The target is a DUF3553 domain-containing protein from Alphaproteobacteria: MAPDLMFSDSEIVTPGAWIRLPDQPDWGKGQVQSVVGPRVTVNFENRGKQVLNTHAIVLDVVQEARPPRG

The starting binder is a nanobody (VHH): EVQLVESGGGLVQPGGSLRLSCAASGRTSGIAIMAWFRQAPGQEREFVAGIILFESRTLYADSVRGRFTNSRDNSKNTLYLQMNSLRAEDTAVYYCAADFGYSEDEYSLPSQYDYWGQGTLVTVSS

This is the structural model for those sequences.
């Protein structure tokens, strides 16, 4: 887990994290609900639950799923 | 920006066939779903068919199931709608729509799609 937290792309996205899509700002923040390969399900404040294809989507992690232990 | 351009509409007799095309251009990477909607005069836009691009799964309205087929050409970023056994009630402007998210429960709602084409008219008349 710790080495994966050093990555700044979509492979770091885990359930419980909050994200937003810079290209879809009106969707607001979304909380990641599941990750299965490139298929990521996110519940957005202003768009509800959406399934995303993360291969080519730009996303920002606003808040990680939980703080590191310790 | 995503641009969608429909083509292939026209006048056809009942029982006939048409094939619509929707060419997608611009920032198309990451599109999760492409769909066809239609709008008859005085009606709201109605979902016709959709394809979830990364699952190769197609969705159809009950009114067109078995008569219409959604498909795509990955090399051309083009969605097709093959319409067979056309009826007068299929007369409408057909719109291509796309979105970067797919909603399992609400994919038939126009509000779930941010990108729309200009439409192509299909008239089914004798």
């Amino acid at each position: 887990m710790a080495p994966d937290l050093m990555f700044s792309d979509s492979e770091i996205v885990t359930p419980g994290a909050w994200i937003r899509l810079p290209d879809q700002p009106d969707w607001g923040k979304g909380q990641v609900q599941s990750v299965v390969g490139p298929r990521v399900t996110v519940n957005f404040e202003n768009r509800g639950k959406q399934v995303l294809n993360t291969h080519a989507i730009v996303l920002d992690v606003v808040q990680e799923a939980r703080p590191p232990r310790g | 920006e995503v641009q969608l351009v429909e083509s292939g509409g026209g006048l056809v007799q009942p029982g006939g066939s048409l094939r619509l095309s929707c060419a997608a251009s611009g920032r198309t990477s990451g599109i999760a779903i492409m769909a066809w909607f239609r709008q008859a005069p005085g009606q709201e836009r109605e979902f016709v068919a959709g394809i979830i691009l990364f699952e190769s799964r197609t969705l159809y309205a009950d009114s067109v199931r078995g008569r219409f087929t959604n498909s795509r050409d990955n090399s051309k970023n083009t969605l097709y709608l093959q319409m067979n056994s056309l009826r007068a009630e299929d007369t409408a402007v057909y719109y291509c729509a796309a979105d970067f998210g797919y909603s399992e429960d609400e994919y038939s709602l126009p509000s779930q799609y941010d990108y729309w084409g200009q439409g192509t008219l299909v008239t089914v008349s004798s």

The site spans target strand residues R39, R47 and K49 to N53, helical W27, and loop residues including L21, Q24, A56 and I57. The nanobody meets it mainly through its CDR2 and CDR3 loops. Numbering is sequential along each chain, and residues are the binder's unless called the target's.

Every structure and binding verdict here comes from computation rather than experiment. Each mutant is made from and compared with the parent, the best design so far, and its mutations carry forward only if it does better.

## Mutant 1

What do I31Q in CDR1 and L109S in CDR3 do?

Predicted binding is essentially unchanged. Neither position holds a steady target contact before or after turning polar.

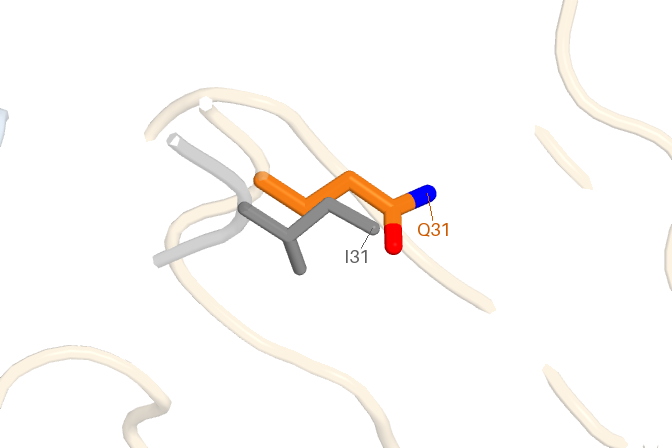
I31Q has no target residue near enough to draw; close-ups show old side chains in gray, new ones in orange and target residues in blue. Each close-up shows one of several predicted models, with close polar atoms joined by dashes; a bond that most other predictions lack is treated as absent in the text.

## Mutant 2

How does CDR3 take D99E with G101D?

Predicted binding is greatly reduced, and the mutant cannot be placed reliably. In the parent, D99 pairs with target R47, while G101 grazes target W27, Q50, V51 and L52. Aspartate may bury a charge in that largely nonpolar spot.

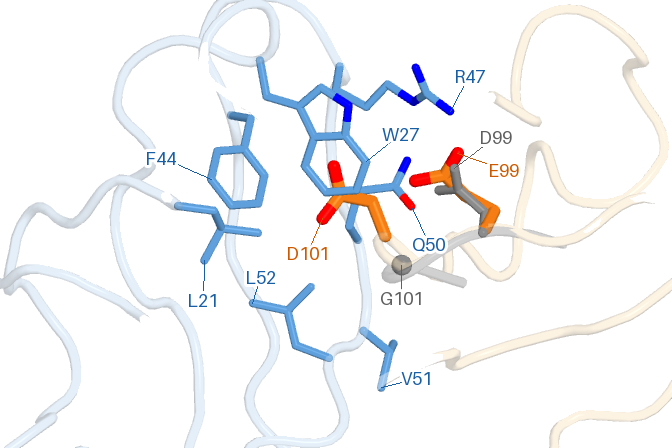
G101D and D99E, overlaid on the parent's pose, with target W27, R47 and L52.

## Mutant 3

What follows from S29G and D99V?

This is a poorer predicted binder, with an uncertain pose. S29 only brushes target A56 in the parent. Valine cannot keep D99's salt bridge to target R47, though neither mutation is tested alone.

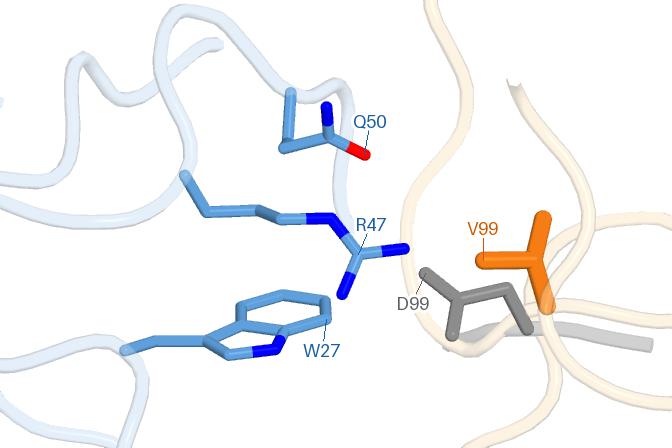
D99V with target W27, R47 and Q50.

## Mutant 4

What if D99S and D114N neutralize two CDR3 acids?

Predicted binding stays about level. Both salt bridges to target R47 go, but N114 hydrogen-bonds to target Q24, W27 and R47, and F100 and S111 gain contacts. Neutral interactions apparently can replace these charge pairs.

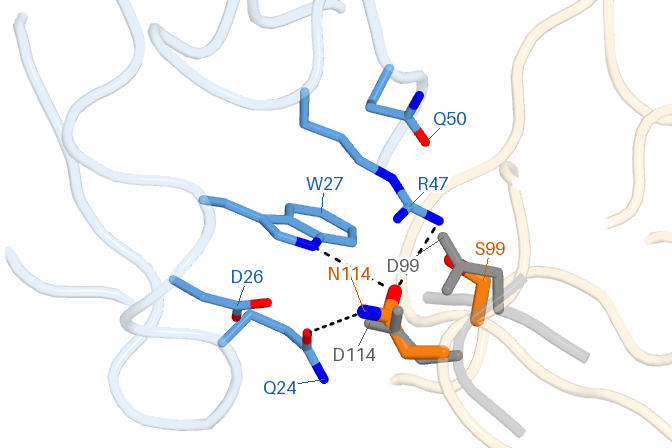
D114N and D99S with target Q24, W27 and R47.

## Mutant 5

How do S29P, G30S and F100M fare?

By the model, the mutant is about as likely to bind as the parent. Positions 29 and 30 still only skim target A56. M100 rests against target Q24 instead of I57, perhaps an even trade.

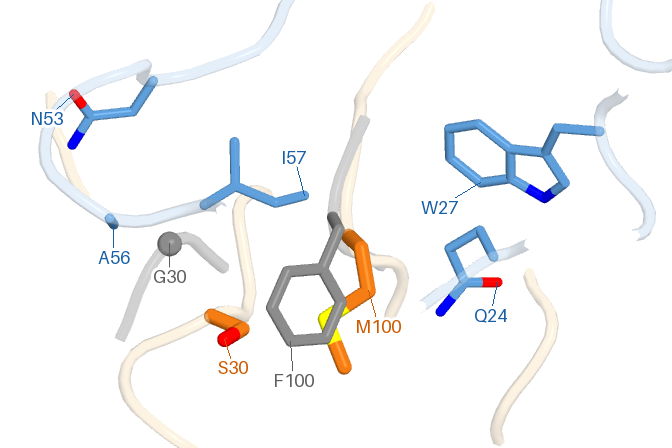
F100M and G30S with target Q24, A56 and I57.

## Mutant 6

What comes of F54W with E104D?

Predicted binding is reduced, and no dependable pose emerges. The parent's F54, in CDR2, lies against target R39, V51, L52 and N53, while E104 pairs with target R39. Tryptophan may be too bulky, or aspartate too short.

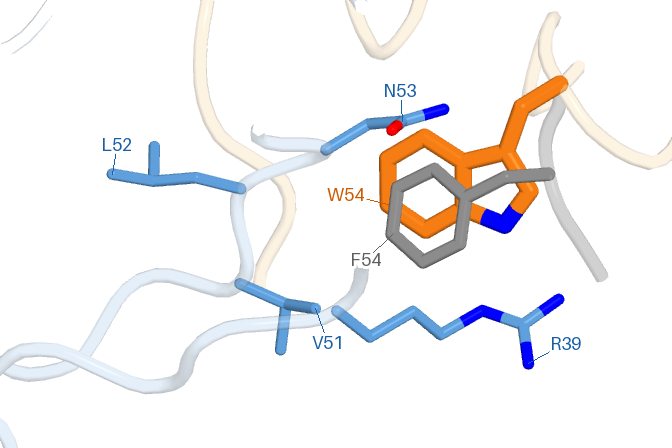
F54W with target R39, V51, L52 and N53.

## Mutant 7

What do G30H, E104W and S111E do together?

They make a far poorer predicted binder, with no clear placement. Tryptophan cannot keep E104's salt bridge to target R39, and histidine may crowd target A56 and I57, which G30 just reaches.

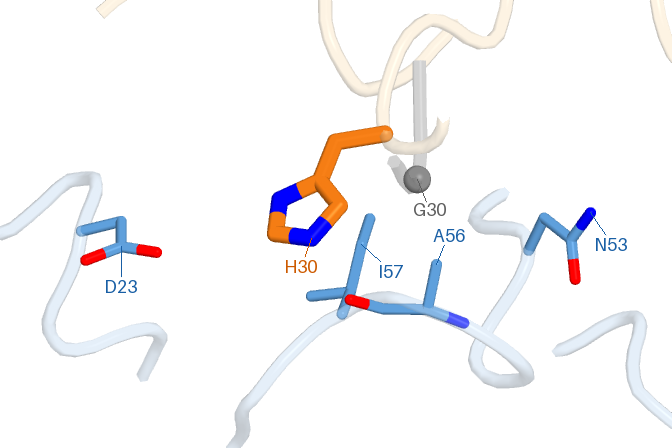
G30H with target N53, A56 and I57.

## Mutant 8

What happens when G30S and G101A replace two glycines?

Predicted binding is improved, and this mutant becomes the parent. Where the glycines made only glancing contact, S30 hydrogen-bonds to the backbone of target A56, and A101 nestles against target W27 and Q50. The methyl group plausibly fills a small gap, and both mutations may steady their loops.

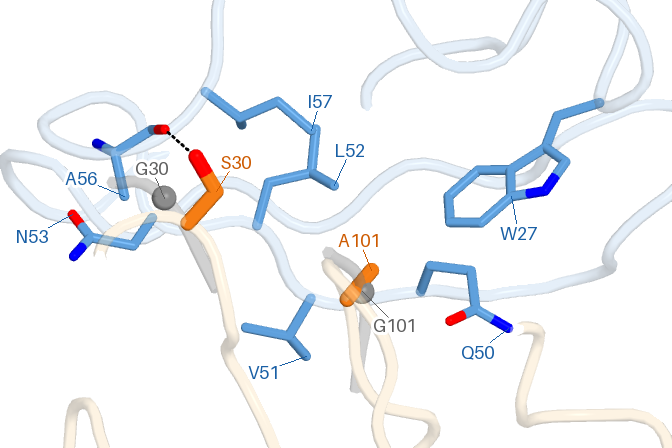
G101A and G30S with target W27, Q50 and A56.

## Mutant 9

How does this parent respond to D99V, A101G and D114R?

The mutant is much less likely to bind, by the model, and its pose is unresolved. It removes A101's methyl and both acids paired with target R47. Unlike the neutral residues of mutant 4, R114 could also repel that arginine.

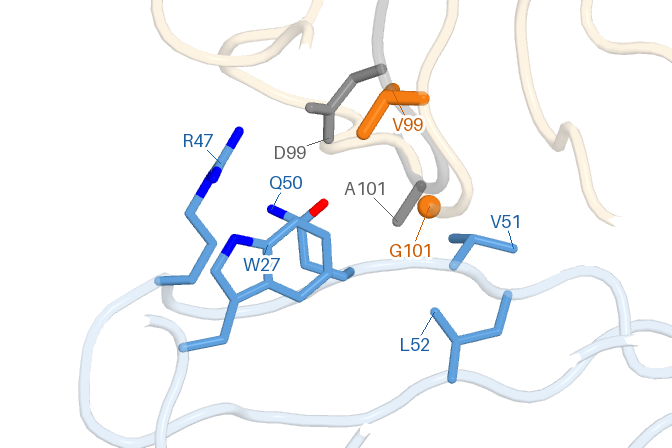
A101G and D99V with target W27, R47 and Q50.

## Mutant 10

What is the effect of F54L and Y102F?

Predicted binding is sharply reduced, leaving no trustworthy pose. Phenylalanine lacks the hydroxyl with which Y102 can hydrogen-bond to target R39. Leucine may also cover target R39 and N53 less well than F54's flat ring.

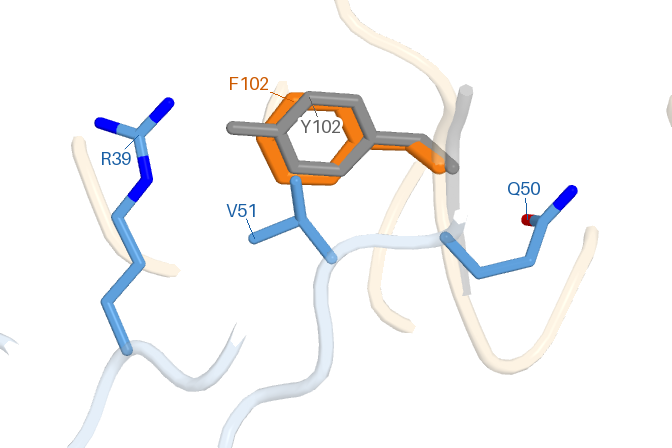
Y102F with target R39, Q50 and V51.

## Mutant 11

Where do A101G, Y102I and S111R lead?

The result is a poorer predicted binder. I102 keeps the backbone hydrogen bond with target V51 but loses tyrosine's packing there and its bond to target R39. G101 loosens contact with target W27 and Q50, and R111 stays marginal. Contacts gained elsewhere apparently do not compensate.

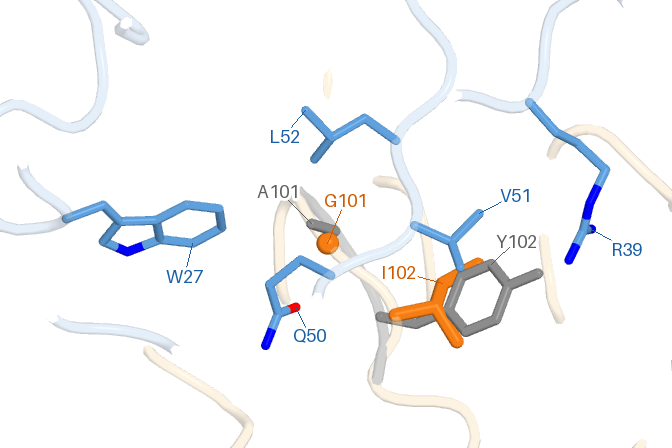
Y102I and A101G with target W27, R39, Q50 and V51.

## Mutant 12

What about F54W, Y102W and Y113N?

By the model, binding is far less likely, and the arrangement is uncertain. F54 and Y102 both contact target R39 in the parent, so two larger rings may overcrowd it. Y113 has little target contact to lose.

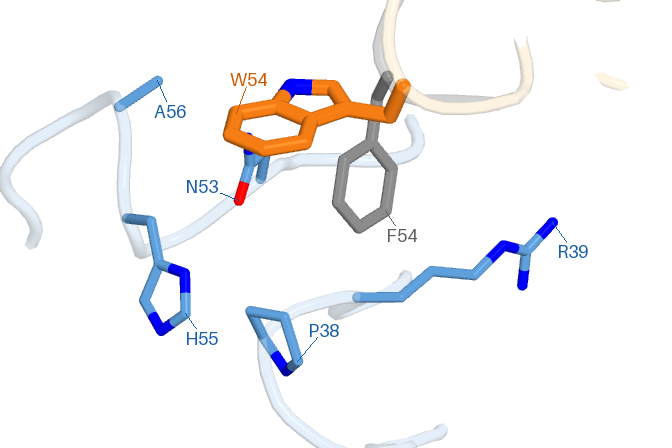
F54W, overlaid on the parent's pose, with target P38, R39 and N53.

## Mutant 13

How does F54L do alongside S103I?

Predicted binding is greatly reduced, with no settled pose. S103 only skirts target K49 and Q50, whereas F54 presses against target R39 and N53. Losing the ring is a plausible cause, although position 54 never changes alone.

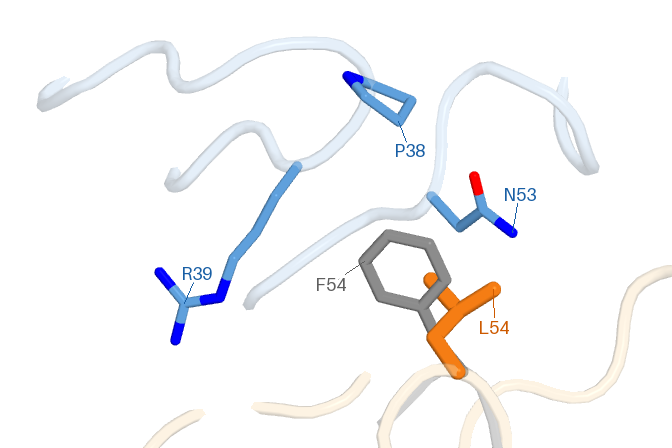
F54L, overlaid on the parent's pose, with target P38, R39 and N53.

## Mutant 14

What results from S30G with F100L?

The mutant is less likely to bind, by the model. L100 keeps contact with target I57 and adds Q24, while G30 loses the hydrogen bond to target A56. That lost bond is the more visible explanation.

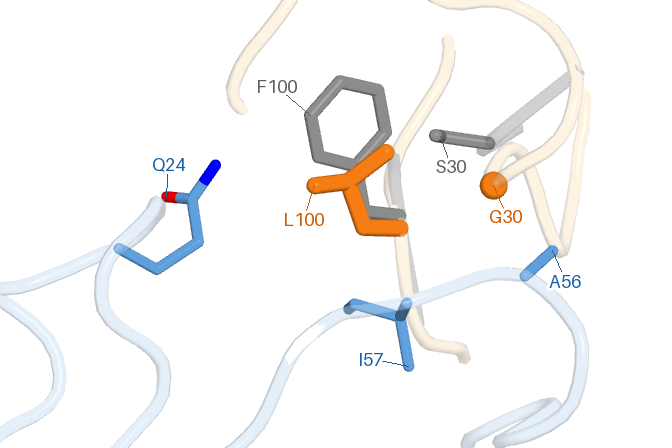
F100L and S30G with target Q24, A56 and I57.

## Mutant 15

What if A101G is paired with E106A?

Predicted binding is reduced, despite added packing by F54 and F100. Position 106 has no steady target contact either way, so the likelier cause is removing A101's methyl from beside target W27 and Q50.

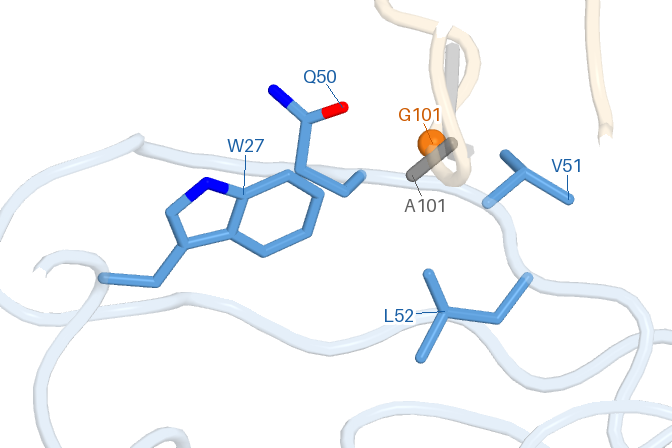
A101G with target W27, Q50, V51 and L52.

## Mutant 16

How do S30A, Y102L and S103N turn out?

They give a much poorer predicted binder that cannot be positioned with confidence. The side chains that hydrogen-bond to target A56 and R39 are gone, and leucine may fit target V51 less well than tyrosine does.

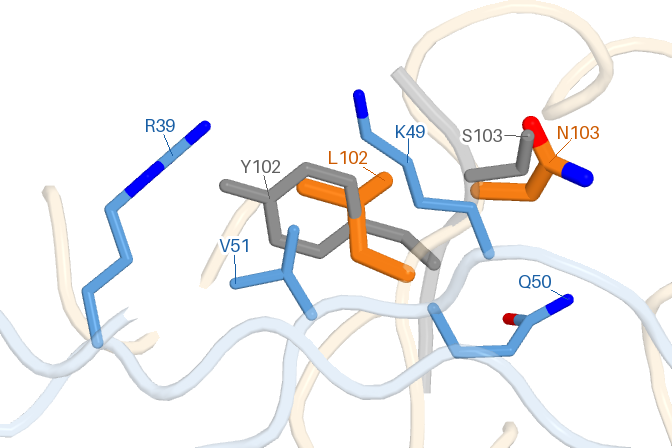
Y102L and S103N with target R39, K49, Q50 and V51.

## Mutant 17

What do F100Q and Q112E change?

Binding becomes less likely, by the model. E112 retains the hydrogen bonds to target R47 and Q50, and Q100 keeps target I57 while bonding to target Q24. However, S30 loses its bond to target A56. That loss, or placing an amide beside nonpolar target I57, may be the cost.

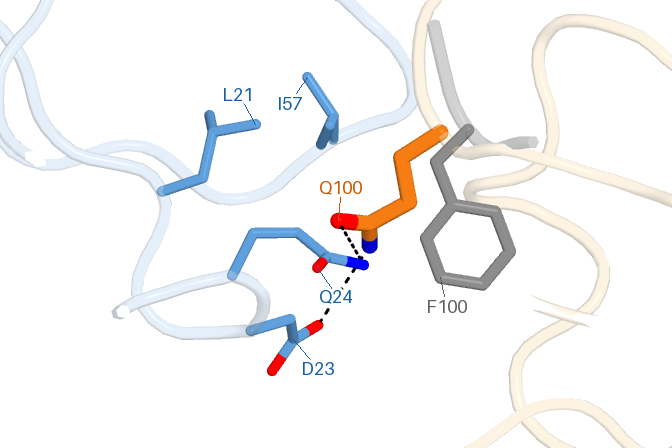
F100Q with target L21, D23, Q24 and I57.

## Mutant 18

How does the design fare with A101V and Q112D?

Predicted binding is steeply reduced, and the pose is in doubt. Branched valine may overfill alanine's space beside target W27, while aspartate may be too short to reproduce Q112's hydrogen bond to target Q50.

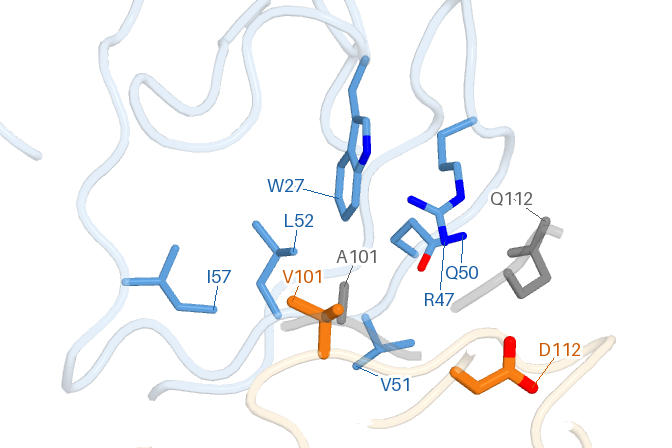
A101V and Q112D with target W27, R47 and Q50.

## Mutant 19

What comes of I31Q, D114E and Y115R?

Predicted binding is greatly improved, and the mutant becomes the parent. Q31 gains a backbone hydrogen bond with target N53, absent in mutant 1. E114 gives up the salt bridge to target R47 and only brushes target Q24, while R115 has no steady contact.

Elsewhere, S29 bonds to target N53 and F100 gains packing against target L21 and Q24. R57 leaves the like charge of target R39, while the links from R27 to target D23 and from S30 to target A56 disappear. This suggests that the interface resettles, with no single mutation shown to be responsible.

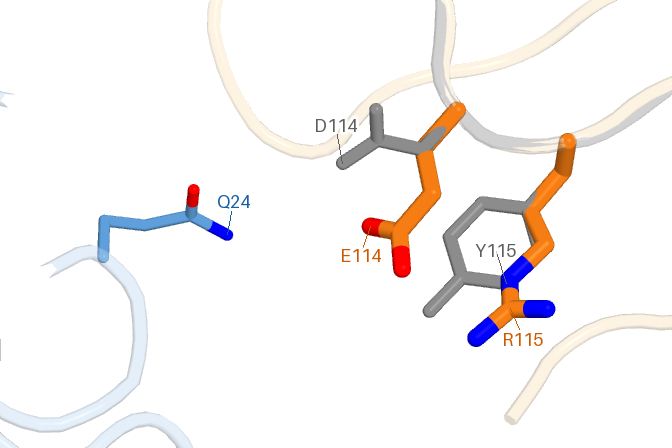
D114E and Y115R with target Q24, the earlier binder overlaid on the mutant's pose.

## What the target wants

Mutant 19 is the best design overall, a far better predicted binder than the start, with a confidently modelled interface. It carries G30S, I31Q, G101A, D114E and Y115R: EVQLVESGGGLVQPGGSLRLSCAASGRTSSQAIMAWFRQAPGQEREFVAGIILFESRTLYADSVRGRFTNSRDNSKNTLYLQMNSLRAEDTAVYYCAADFAYSEDEYSLPSQYERWGQGTLVTVSS

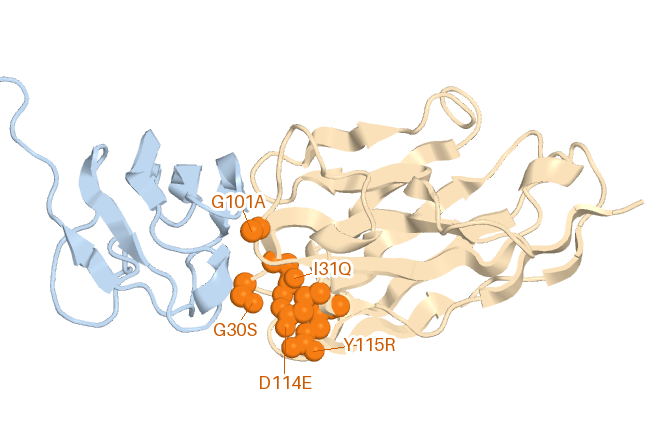
The final complex, with the target pale blue, the binder pale orange and side chains that differ from the start as orange spheres.

The predictions favor a CDR3 that pairs backbone to backbone with the target strand, F100 with target N53 and Y102 with target V51. Position 100 suits a large nonpolar side chain, with phenylalanine reaching target L21, Q24, W27, L52 and I57. Position 101 suits alanine, against target W27 and L52, and position 102 suits tyrosine, against target V51.

Around this core, they favor phenylalanine at 54 against target P38, R39, L52 and N53. The final model also keeps acidic E55 paired with target R39, and has polar S29 and Q31 making backbone hydrogen bonds with target N53. Salt bridges to target R47 appear replaceable.

The predictions disfavor mutants carrying glycine, valine or aspartate in place of alanine or as a larger residue at 101, leucine or tryptophan at 54, or any tested replacement for Y102 or E104. Because these mutations all come in combinations, each preference remains an inference.